Client: This site on a DUF4440 domain-containing protein from Limosilactobacillus mixes aromatic rings and methionine with polar side chains and backbone groups. How does a binder cover the greasy parts without leaving the polar ones short of partners?

The target is: MTRSDEEAVVEIYRAENRAMVERDQATLERILAETMTLTHMTGYVQPRQEWIAQIMDGKMKYYSSTEERVFDVVVEGYQASLVGQNRVKASVWGGGVSTWPLQMRVNLKRQAGRWQIVSQVASTY

The starting minibinder, of 87 residues, is: NLEIVTDPKVLSKITSKKEIKEFIEKYGLKLEGTMNLPNPGKPDYLGLLVLVTAEDGGKTYTILYEFHADKKTGKLTFAKNWVREIQ

The two are predicted to dock like this:
């Protein structure tokens, strides 16, 4: 079955959410570009390797992520973007366990025949 | 009242987690969650995010408060808030 580019980038977003919860380092390293950054709601721009390390050491502990919407999916050549809205149950930097309406603006590029996330910006909805 | 609970002058008087709890109770807000995040440019502080819902004029709003928490003392300084009508 052949996937469209739109379907492929949405599946990357979904795979990321599963990998965060499952602490699947190999999947995160495959789908996140080496230079990927995650901009948190405070404006902190977190490098990929720091984020992955903090998932693995429990500073970013994700218990569940329930998708509510994925929209504004745009593919233009080798670039793409989407907005994802998930309810994310997490404990972040000792903040206690909470479920957040997490909105992610996700930018992707197709590199070497595959899509990877190159940046993400977090907000709420 | 949405105007009071989003007013920077009112929020700037909050300096502790206890005062956040008292503020939430005083104005009938519903606490949805809290989160600590790194604070760029102020490494001795964490960003403390507080998410609440508020009812005003028959409408429901989410309000996200950002405070900066001194890592050593825990003292809070109000930074900013965001307000969104939901549903």
């Amino acid at each position: 079955m052949t996937r469209s580019d739109e379907e492929a980038v949405v599946e990357i977003y979904r795979a990321e959410n599963r990998a965060m919860v499952e602490r699947d380092q190999a999947t995160l390293e495959r789908i996140l570009a080496e230079t990927m950054t995650l901009t948190h709601m405070t404006g902190y721009v977190q490098p990929r390797q720091e984020w992955i390390a903090q998932i693995m050491d429990g500073k970013m502990k994700y218990y569940s992520s329930t998708e509510e919407r994925v929209f504004d999916v745009v593919v233009e050549g080798y670039q793409a973007s989407l907005v994802g809205q998930n309810r994310v149950k997490a404990s972040v930097w000792g903040g206690g366990v909470s479920t957040w309406p997490l909105q992610m603006r996700v930018n992707l590029k197709r590199q070497a025949g595959r899509w990877q996330i190159v940046s993400q910006v977090a907000s709420t909805y | 009242n949405l105007e009071i609970v989003t007013d920077p002058k009112v929020l700037s008087k909050i300096t502790s987690k206890k005062e956040i709890k008292e503020f939430i109770e005083k104005y009938g807000l519903k606490l949805e969650g809290t989160m600590n995040l790194p604070n760029p440019g102020k490494p001795d502080y964490l960003g403390l995010l507080v998410l609440v819902t508020a009812e005003d004029g028959g409408k429901t709003y989410t309000i996200l408060y950002e405070f900066h928490a001194d890592k050593k003392t825990g003292k809070l300084t109000f930074a900013k808030n965001w307000v969104r009508e939901i549903q």

Consultant: We can judge that by comparing each variant with the best design so far. Every structure and binding effect here is computed, not measured.

Client: Evaluate how P40F affects this binder.

Consultant: It probably underperforms the start. The binder's loop residue Pro40 rests against target Gly43 and Tyr44, whereas phenylalanine meets only Tyr44. Binder Thr34 also loses its hydrogen bond to the target's Gly95 backbone, and binder Met35 leaves target Met41. Compact, rigid proline may simply fit this loop better, and it stays.

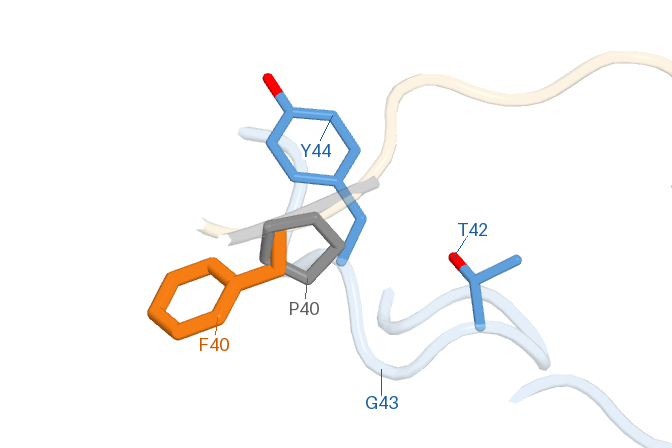
P40F beside target Thr42, Gly43 and Tyr44, with the old side chain gray, the new one orange and target residues blue. In every panel, a dashed line is a polar contact in that particular model; the text counts only contacts that most of the models share.

Client: Does G57D compromise binding?

Consultant: No, it is predicted to match the start. Neither glycine nor aspartate at this binder loop position keeps contact with the target, so the added charge has no evident partner. Binder Met35 loses contact with target Val92 at no apparent cost. Gly57 stays.

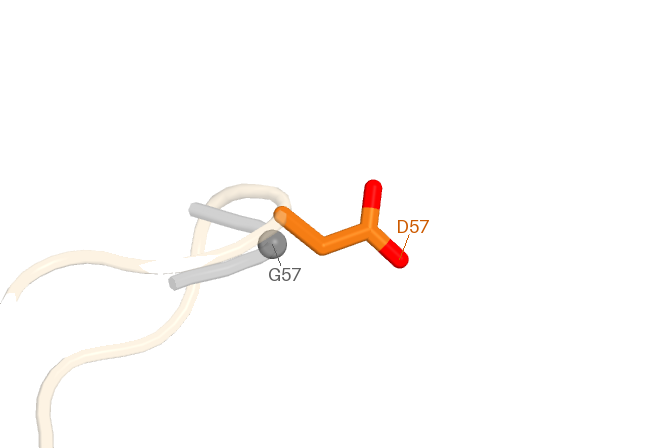
G57D, with no target residue near enough to be drawn.

Client: Tell me plainly whether L37Y/P38W helps or harms.

Consultant: It harms predicted binding greatly. In the binder's first strand, Leu37 lies against target His40 and Thr42; tyrosine retains only Thr42. In the adjoining loop, tryptophan keeps Pro38's contact with target Trp93, but loses Tyr44 and the backbone hydrogen bond to Thr42. The large rings may crowd this stretch, though neither can be blamed alone. Both are dropped.

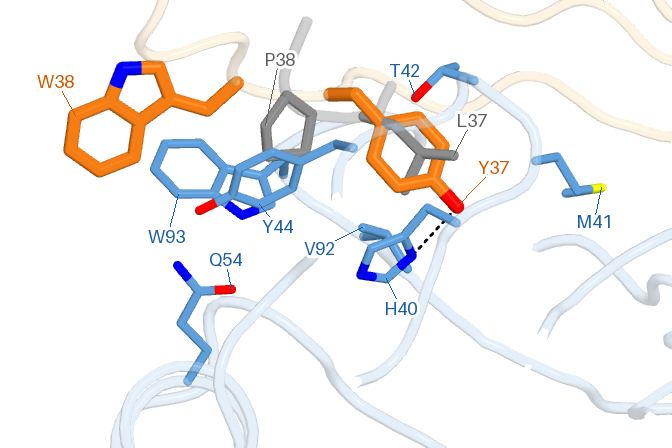
L37Y/P38W among target His40, Met41, Thr42, Tyr44, Gln54, Val92 and Trp93.

Client: What happens to binding if we go with P38I/P40F?

Consultant: It is expected to get much weaker. The binder's prolines together cover target Gly43, Tyr44 and Trp93, and replacing them may loosen the loop. This variant cannot be placed reliably on the target, however, so its contacts are unknown. The start remains best.

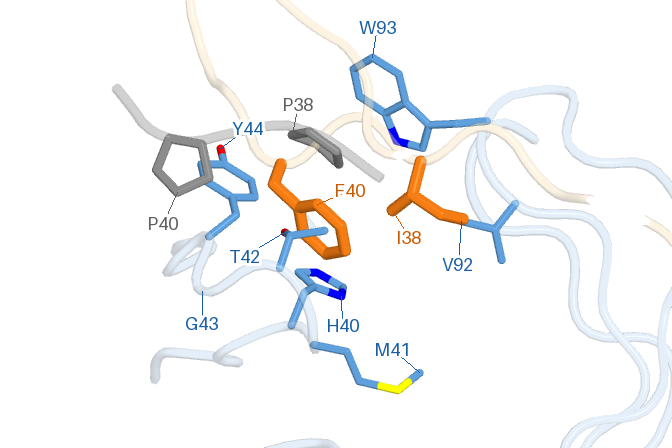
P38I/P40F laid onto the earlier design's pose, near target His40 to Tyr44, Val92 and Trp93.

Client: Any binding penalty from L37H?

Consultant: Yes, a predicted penalty, so leucine stays. Histidine keeps leucine's packing against target His40 and Thr42 and adds hydrogen bonds to them, while binder Thr34 and Met35 lose the same contacts as with P40F. Perhaps the new bonds do not repay the cost of burying a rigid, polar ring.

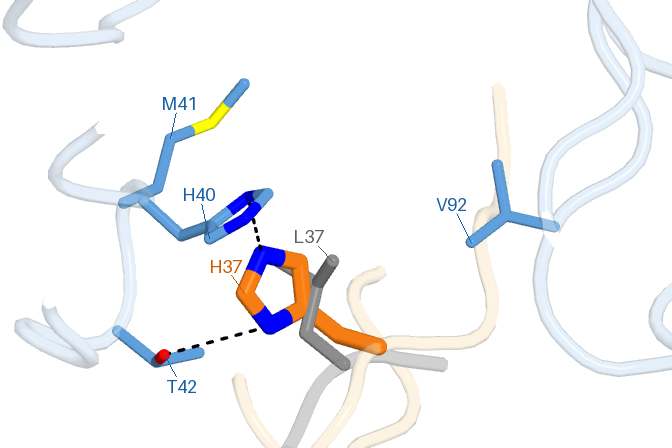
L37H beside target His40, Met41, Thr42 and Val92.

Client: How does N36H compare with the best design so far?

Consultant: It probably matches it. Like asparagine, histidine in this first-strand position lies against target Trp93 and hydrogen-bonds to its backbone, apparently doing the same job. Binder Pro40 gains contact with target Thr42 without clear benefit, and Asn36 stays.

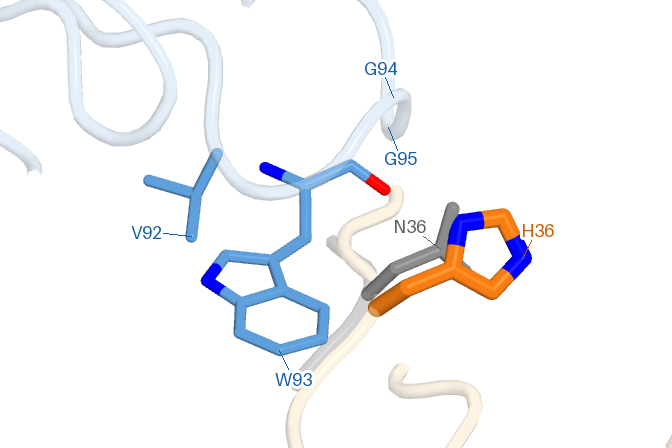
N36H beside target Val92, Trp93, Gly94 and Gly95.

Client: Does L37Q compromise binding?

Consultant: No, it is a large predicted improvement and is carried forward. Glutamine keeps the packing against target His40 and Thr42, adds Trp93, and hydrogen-bonds to the backbone of Met41 and Thr42. Its flexible amide side chain plausibly satisfies polar groups that leucine cannot. Binder Pro40 also gains target Thr42, and binder Leu49 gains target Trp100. The binder's Thr34 and Met35 contacts lost with P40F and L37H disappear here too, so those losses alone hardly explain the earlier setbacks.

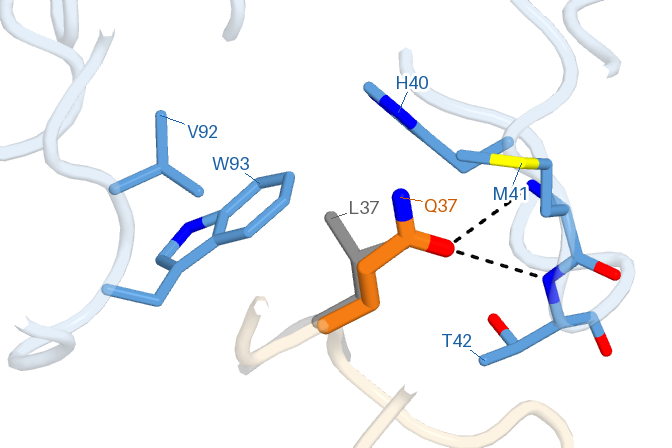
L37Q among target His40, Met41, Thr42, Val92 and Trp93.

Client: Plainly, does N39V help or harm?

Consultant: It helps in the prediction, and joins L37Q in the best design so far. This binder loop position only grazes target Thr42, whether it holds asparagine or valine, so the contacts do not explain the gain.

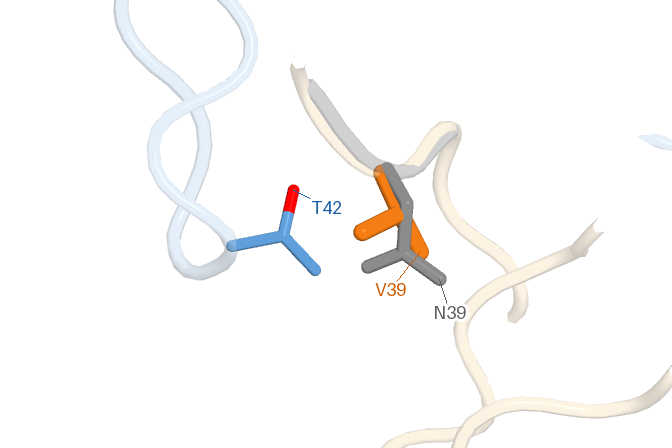
N39V near target Thr42.

Client: What happens with N81Q?

Consultant: Predicted binding is roughly unchanged. In the binder's fourth strand, neither asparagine nor the longer glutamine makes lasting contact with the target. Asn81 stays.

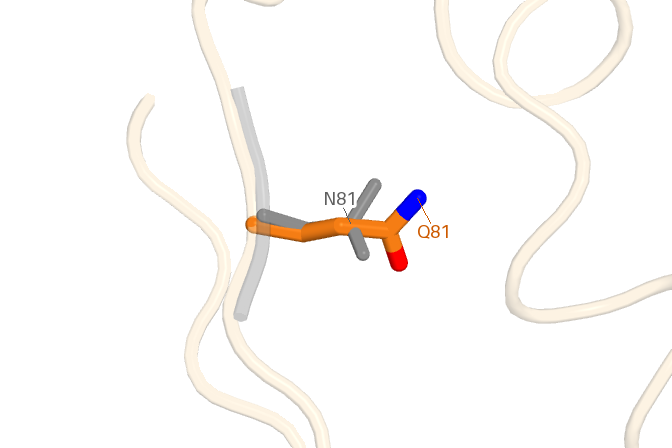
N81Q, with no target residue within drawing distance.

Client: Any penalty from L49A?

Consultant: Yes, a large one is predicted. Leu49, in the binder's second strand, sits against target Met41 and Trp100, while alanine merely brushes Trp100. Shortening the side chain probably leaves a gap in this hydrophobic patch. Leucine is retained.

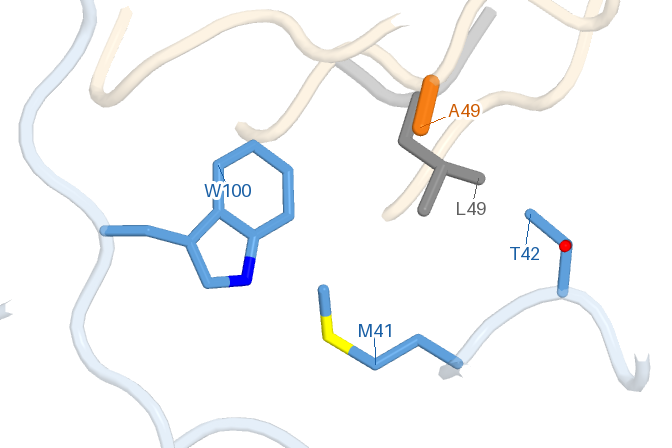
L49A facing target Met41, Thr42 and Trp100.

Client: Evaluate P38F/L51Y against the best design so far.

Consultant: It probably underperforms by a wide margin. Binder Phe38 preserves proline's contacts, and second-strand Tyr51 meets target Trp100 and Pro101 as leucine does. But binder Gln37 loses its hydrogen bonds to the target's Met41 and Thr42 backbone, bonding to His40 instead. Added bulk may displace it, though the two mutations' shares cannot be separated. Neither is kept.

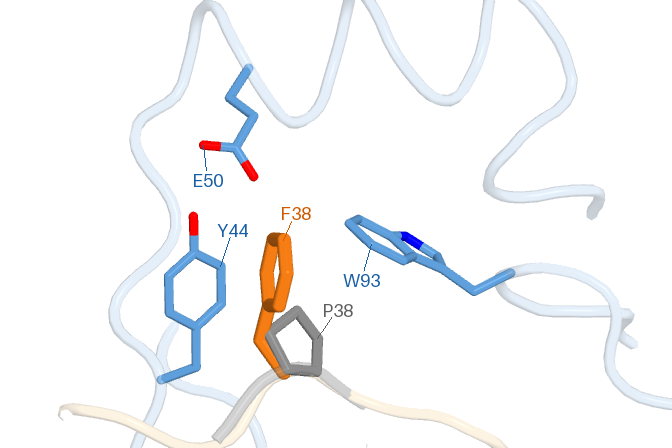
P38F beside target Tyr44, Glu50 and Trp93.

Client: Does Q37F compromise binding?

Consultant: Yes, severely, as modelled. Phenylalanine touches target His40, Met60 and Val92, but its ring cannot replace glutamine's hydrogen bonds. Binder Pro38 also loses its backbone bond to target Thr42, and binder Pro40 leaves target Thr42 and Gly43, suggesting that the ring pushes the loop away. Gln37 stays.

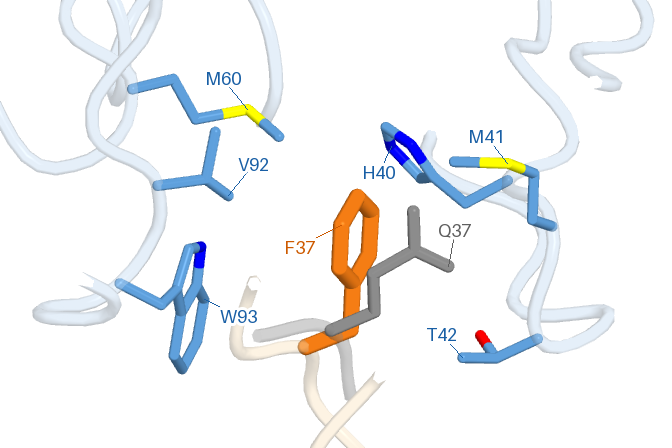
Q37F among target His40, Met41, Thr42, Met60, Val92 and Trp93.

Client: Tell me whether L46F helps or harms.

Consultant: Neither, really, by prediction. Leu46, in the binder's second strand, now only skims target Trp93, and phenylalanine holds no steady contact at all. There seems little to lose and no ring stacking to gain, so leucine remains.

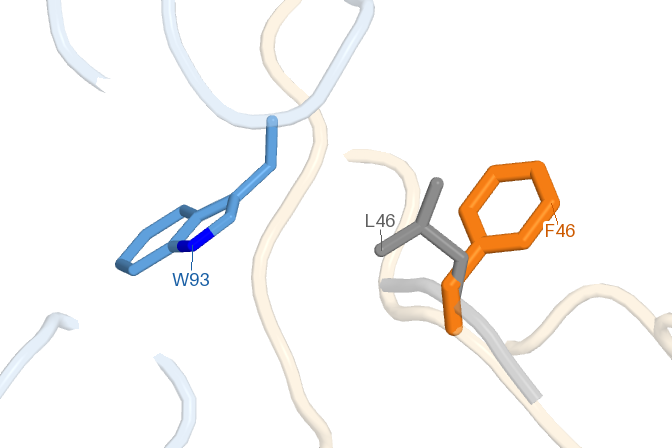
L46F near target Trp93.

Client: What happens if we go with Q37E?

Consultant: Computed binding stays about level. Glutamate preserves the hydrogen bonds to the target's Met41 and Thr42 backbone, adding packing against Met41 and a further bond to Thr42. Its similar shape seems to suit the site, while the cost of burying a charge may offset the additions. Glutamine is kept.

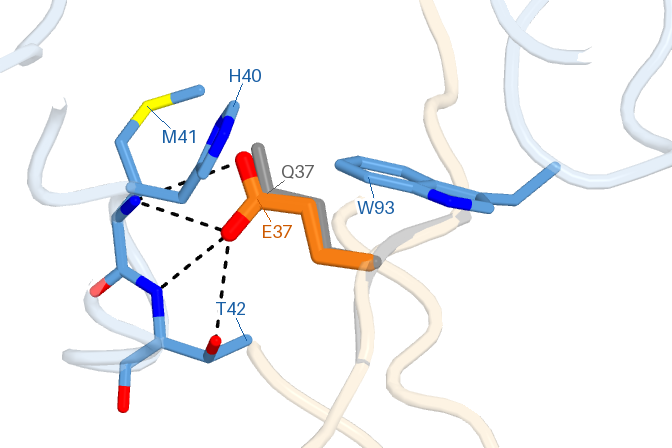
Q37E beside target His40, Met41, Thr42 and Trp93.

Client: Any binding penalty from E32Q?

Consultant: None predicted, and no bonus either. Charged or neutral, this first-strand binder residue scarcely reaches target Thr99. Binder Leu51 picks up target Thr124 to no clear effect. Glu32 stays.

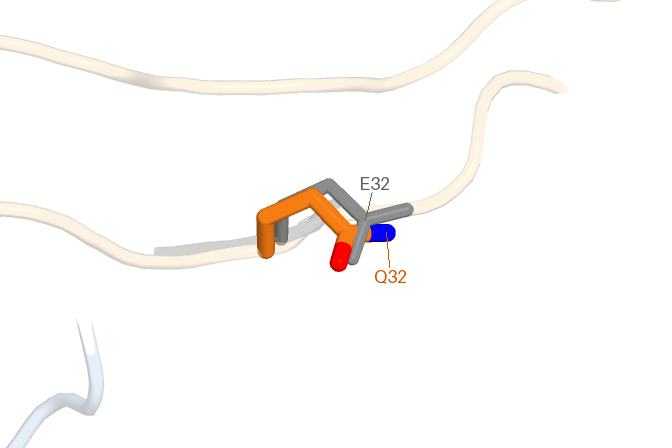
E32Q, with no target residue close enough to show.

Client: Evaluate how L46M/T62Q affects the binder.

Consultant: It probably outperforms the best design so far, and both mutations are carried forward. Binder Met46 settles against target Trp93, which leucine only skims. In the third strand, Thr62 has no steady partner, but the longer glutamine hydrogen-bonds to target Thr124 and the backbone of Tyr125. Binder Leu49 also gains target Thr42. Extra reach may help at both positions, but neither mutation is tested alone.

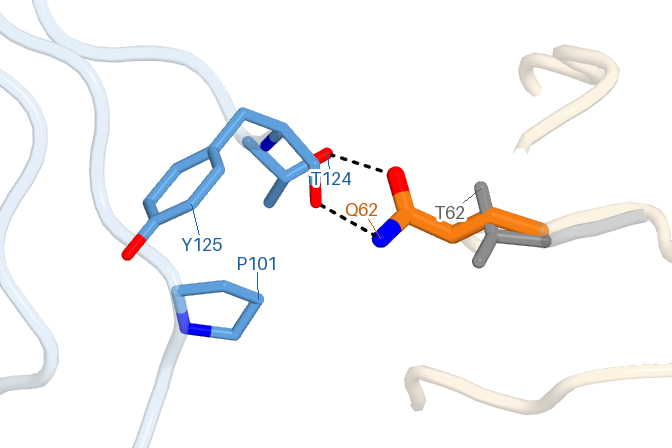
T62Q beside target Pro101, Thr124 and Tyr125.

Client: Does P38W alone compromise binding?

Consultant: Yes, predicted binding is weaker. Tryptophan keeps the backbone hydrogen bond to target Thr42 and the packing against Tyr44 and Trp93, even adding Glu50, while binder Leu49 loses target Thr42. Proline's restraint on the loop may matter more than extra surface, and it stays.

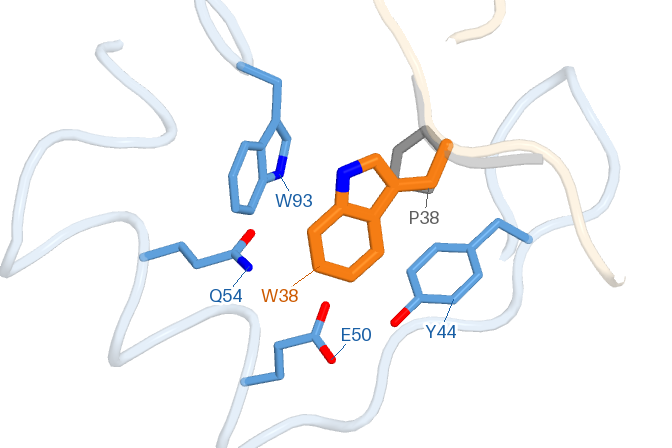
P38W beside target Tyr44, Glu50, Gln54 and Trp93.

Client: Plainly, does R84T help or harm?

Consultant: Neither, as predicted. Arg84, in the binder's fourth strand, leans on target Tyr125, and threonine gives that up. The contact apparently contributes little, but with nothing gained, arginine remains.

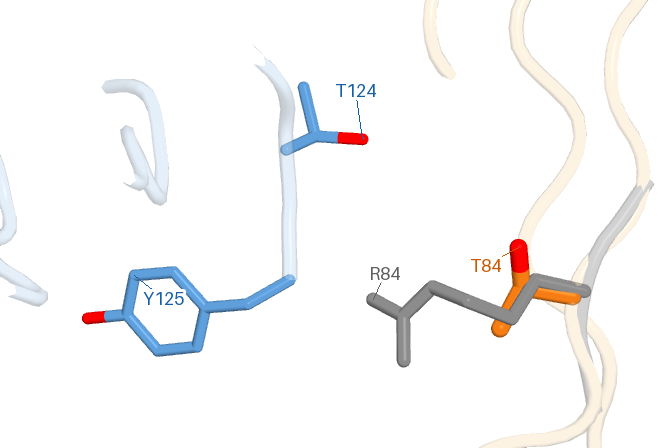
R84T near target Thr124 and Tyr125.

Client: Which design comes out best overall?

Consultant: The one carrying L37Q/N39V/L46M/T62Q, which has a confidently modelled interface and is predicted to bind far better than the start.

Its sequence is: NLEIVTDPKVLSKITSKKEIKEFIEKYGLKLEGTMNQPVPGKPDYMGLLVLVTAEDGGKTYQILYEFHADKKTGKLTFAKNWVREIQ

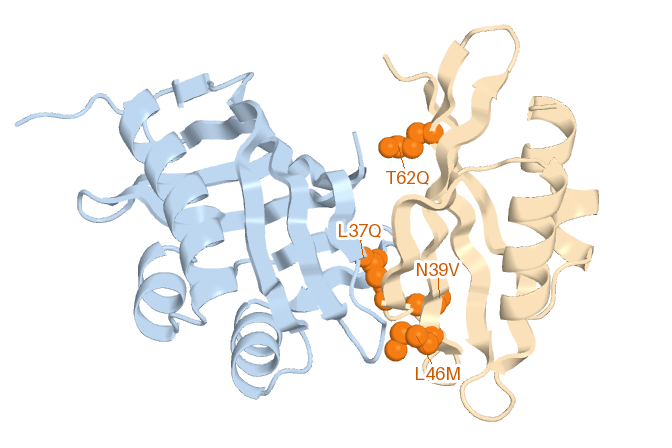
The final complex, with the target pale blue, the binder pale orange and the L37Q/N39V/L46M/T62Q side chains as orange spheres.

Client: So what does this target want from a binder?

Consultant: The predictions favor a flexible polar side chain at binder position 37, glutamine or glutamate, that reaches the target's Met41 and Thr42 backbone. They favor prolines at 38 and 40 against target Tyr44, valine at 39 for unclear reasons, and leucine at 49 over target Met41 and Trp100. Binder Met35, Leu51 and Leu64 also cover that tryptophan, while asparagine or histidine at 36 bonds to the target's Trp93 backbone. Binder Met46 and Gln62 are favored as a pair, reaching target Trp93 and the Thr124 and Tyr125 end respectively.

On the same predictions, avoid rings at binder position 37, bulky replacements for the loop prolines, and trimming Leu49 to alanine.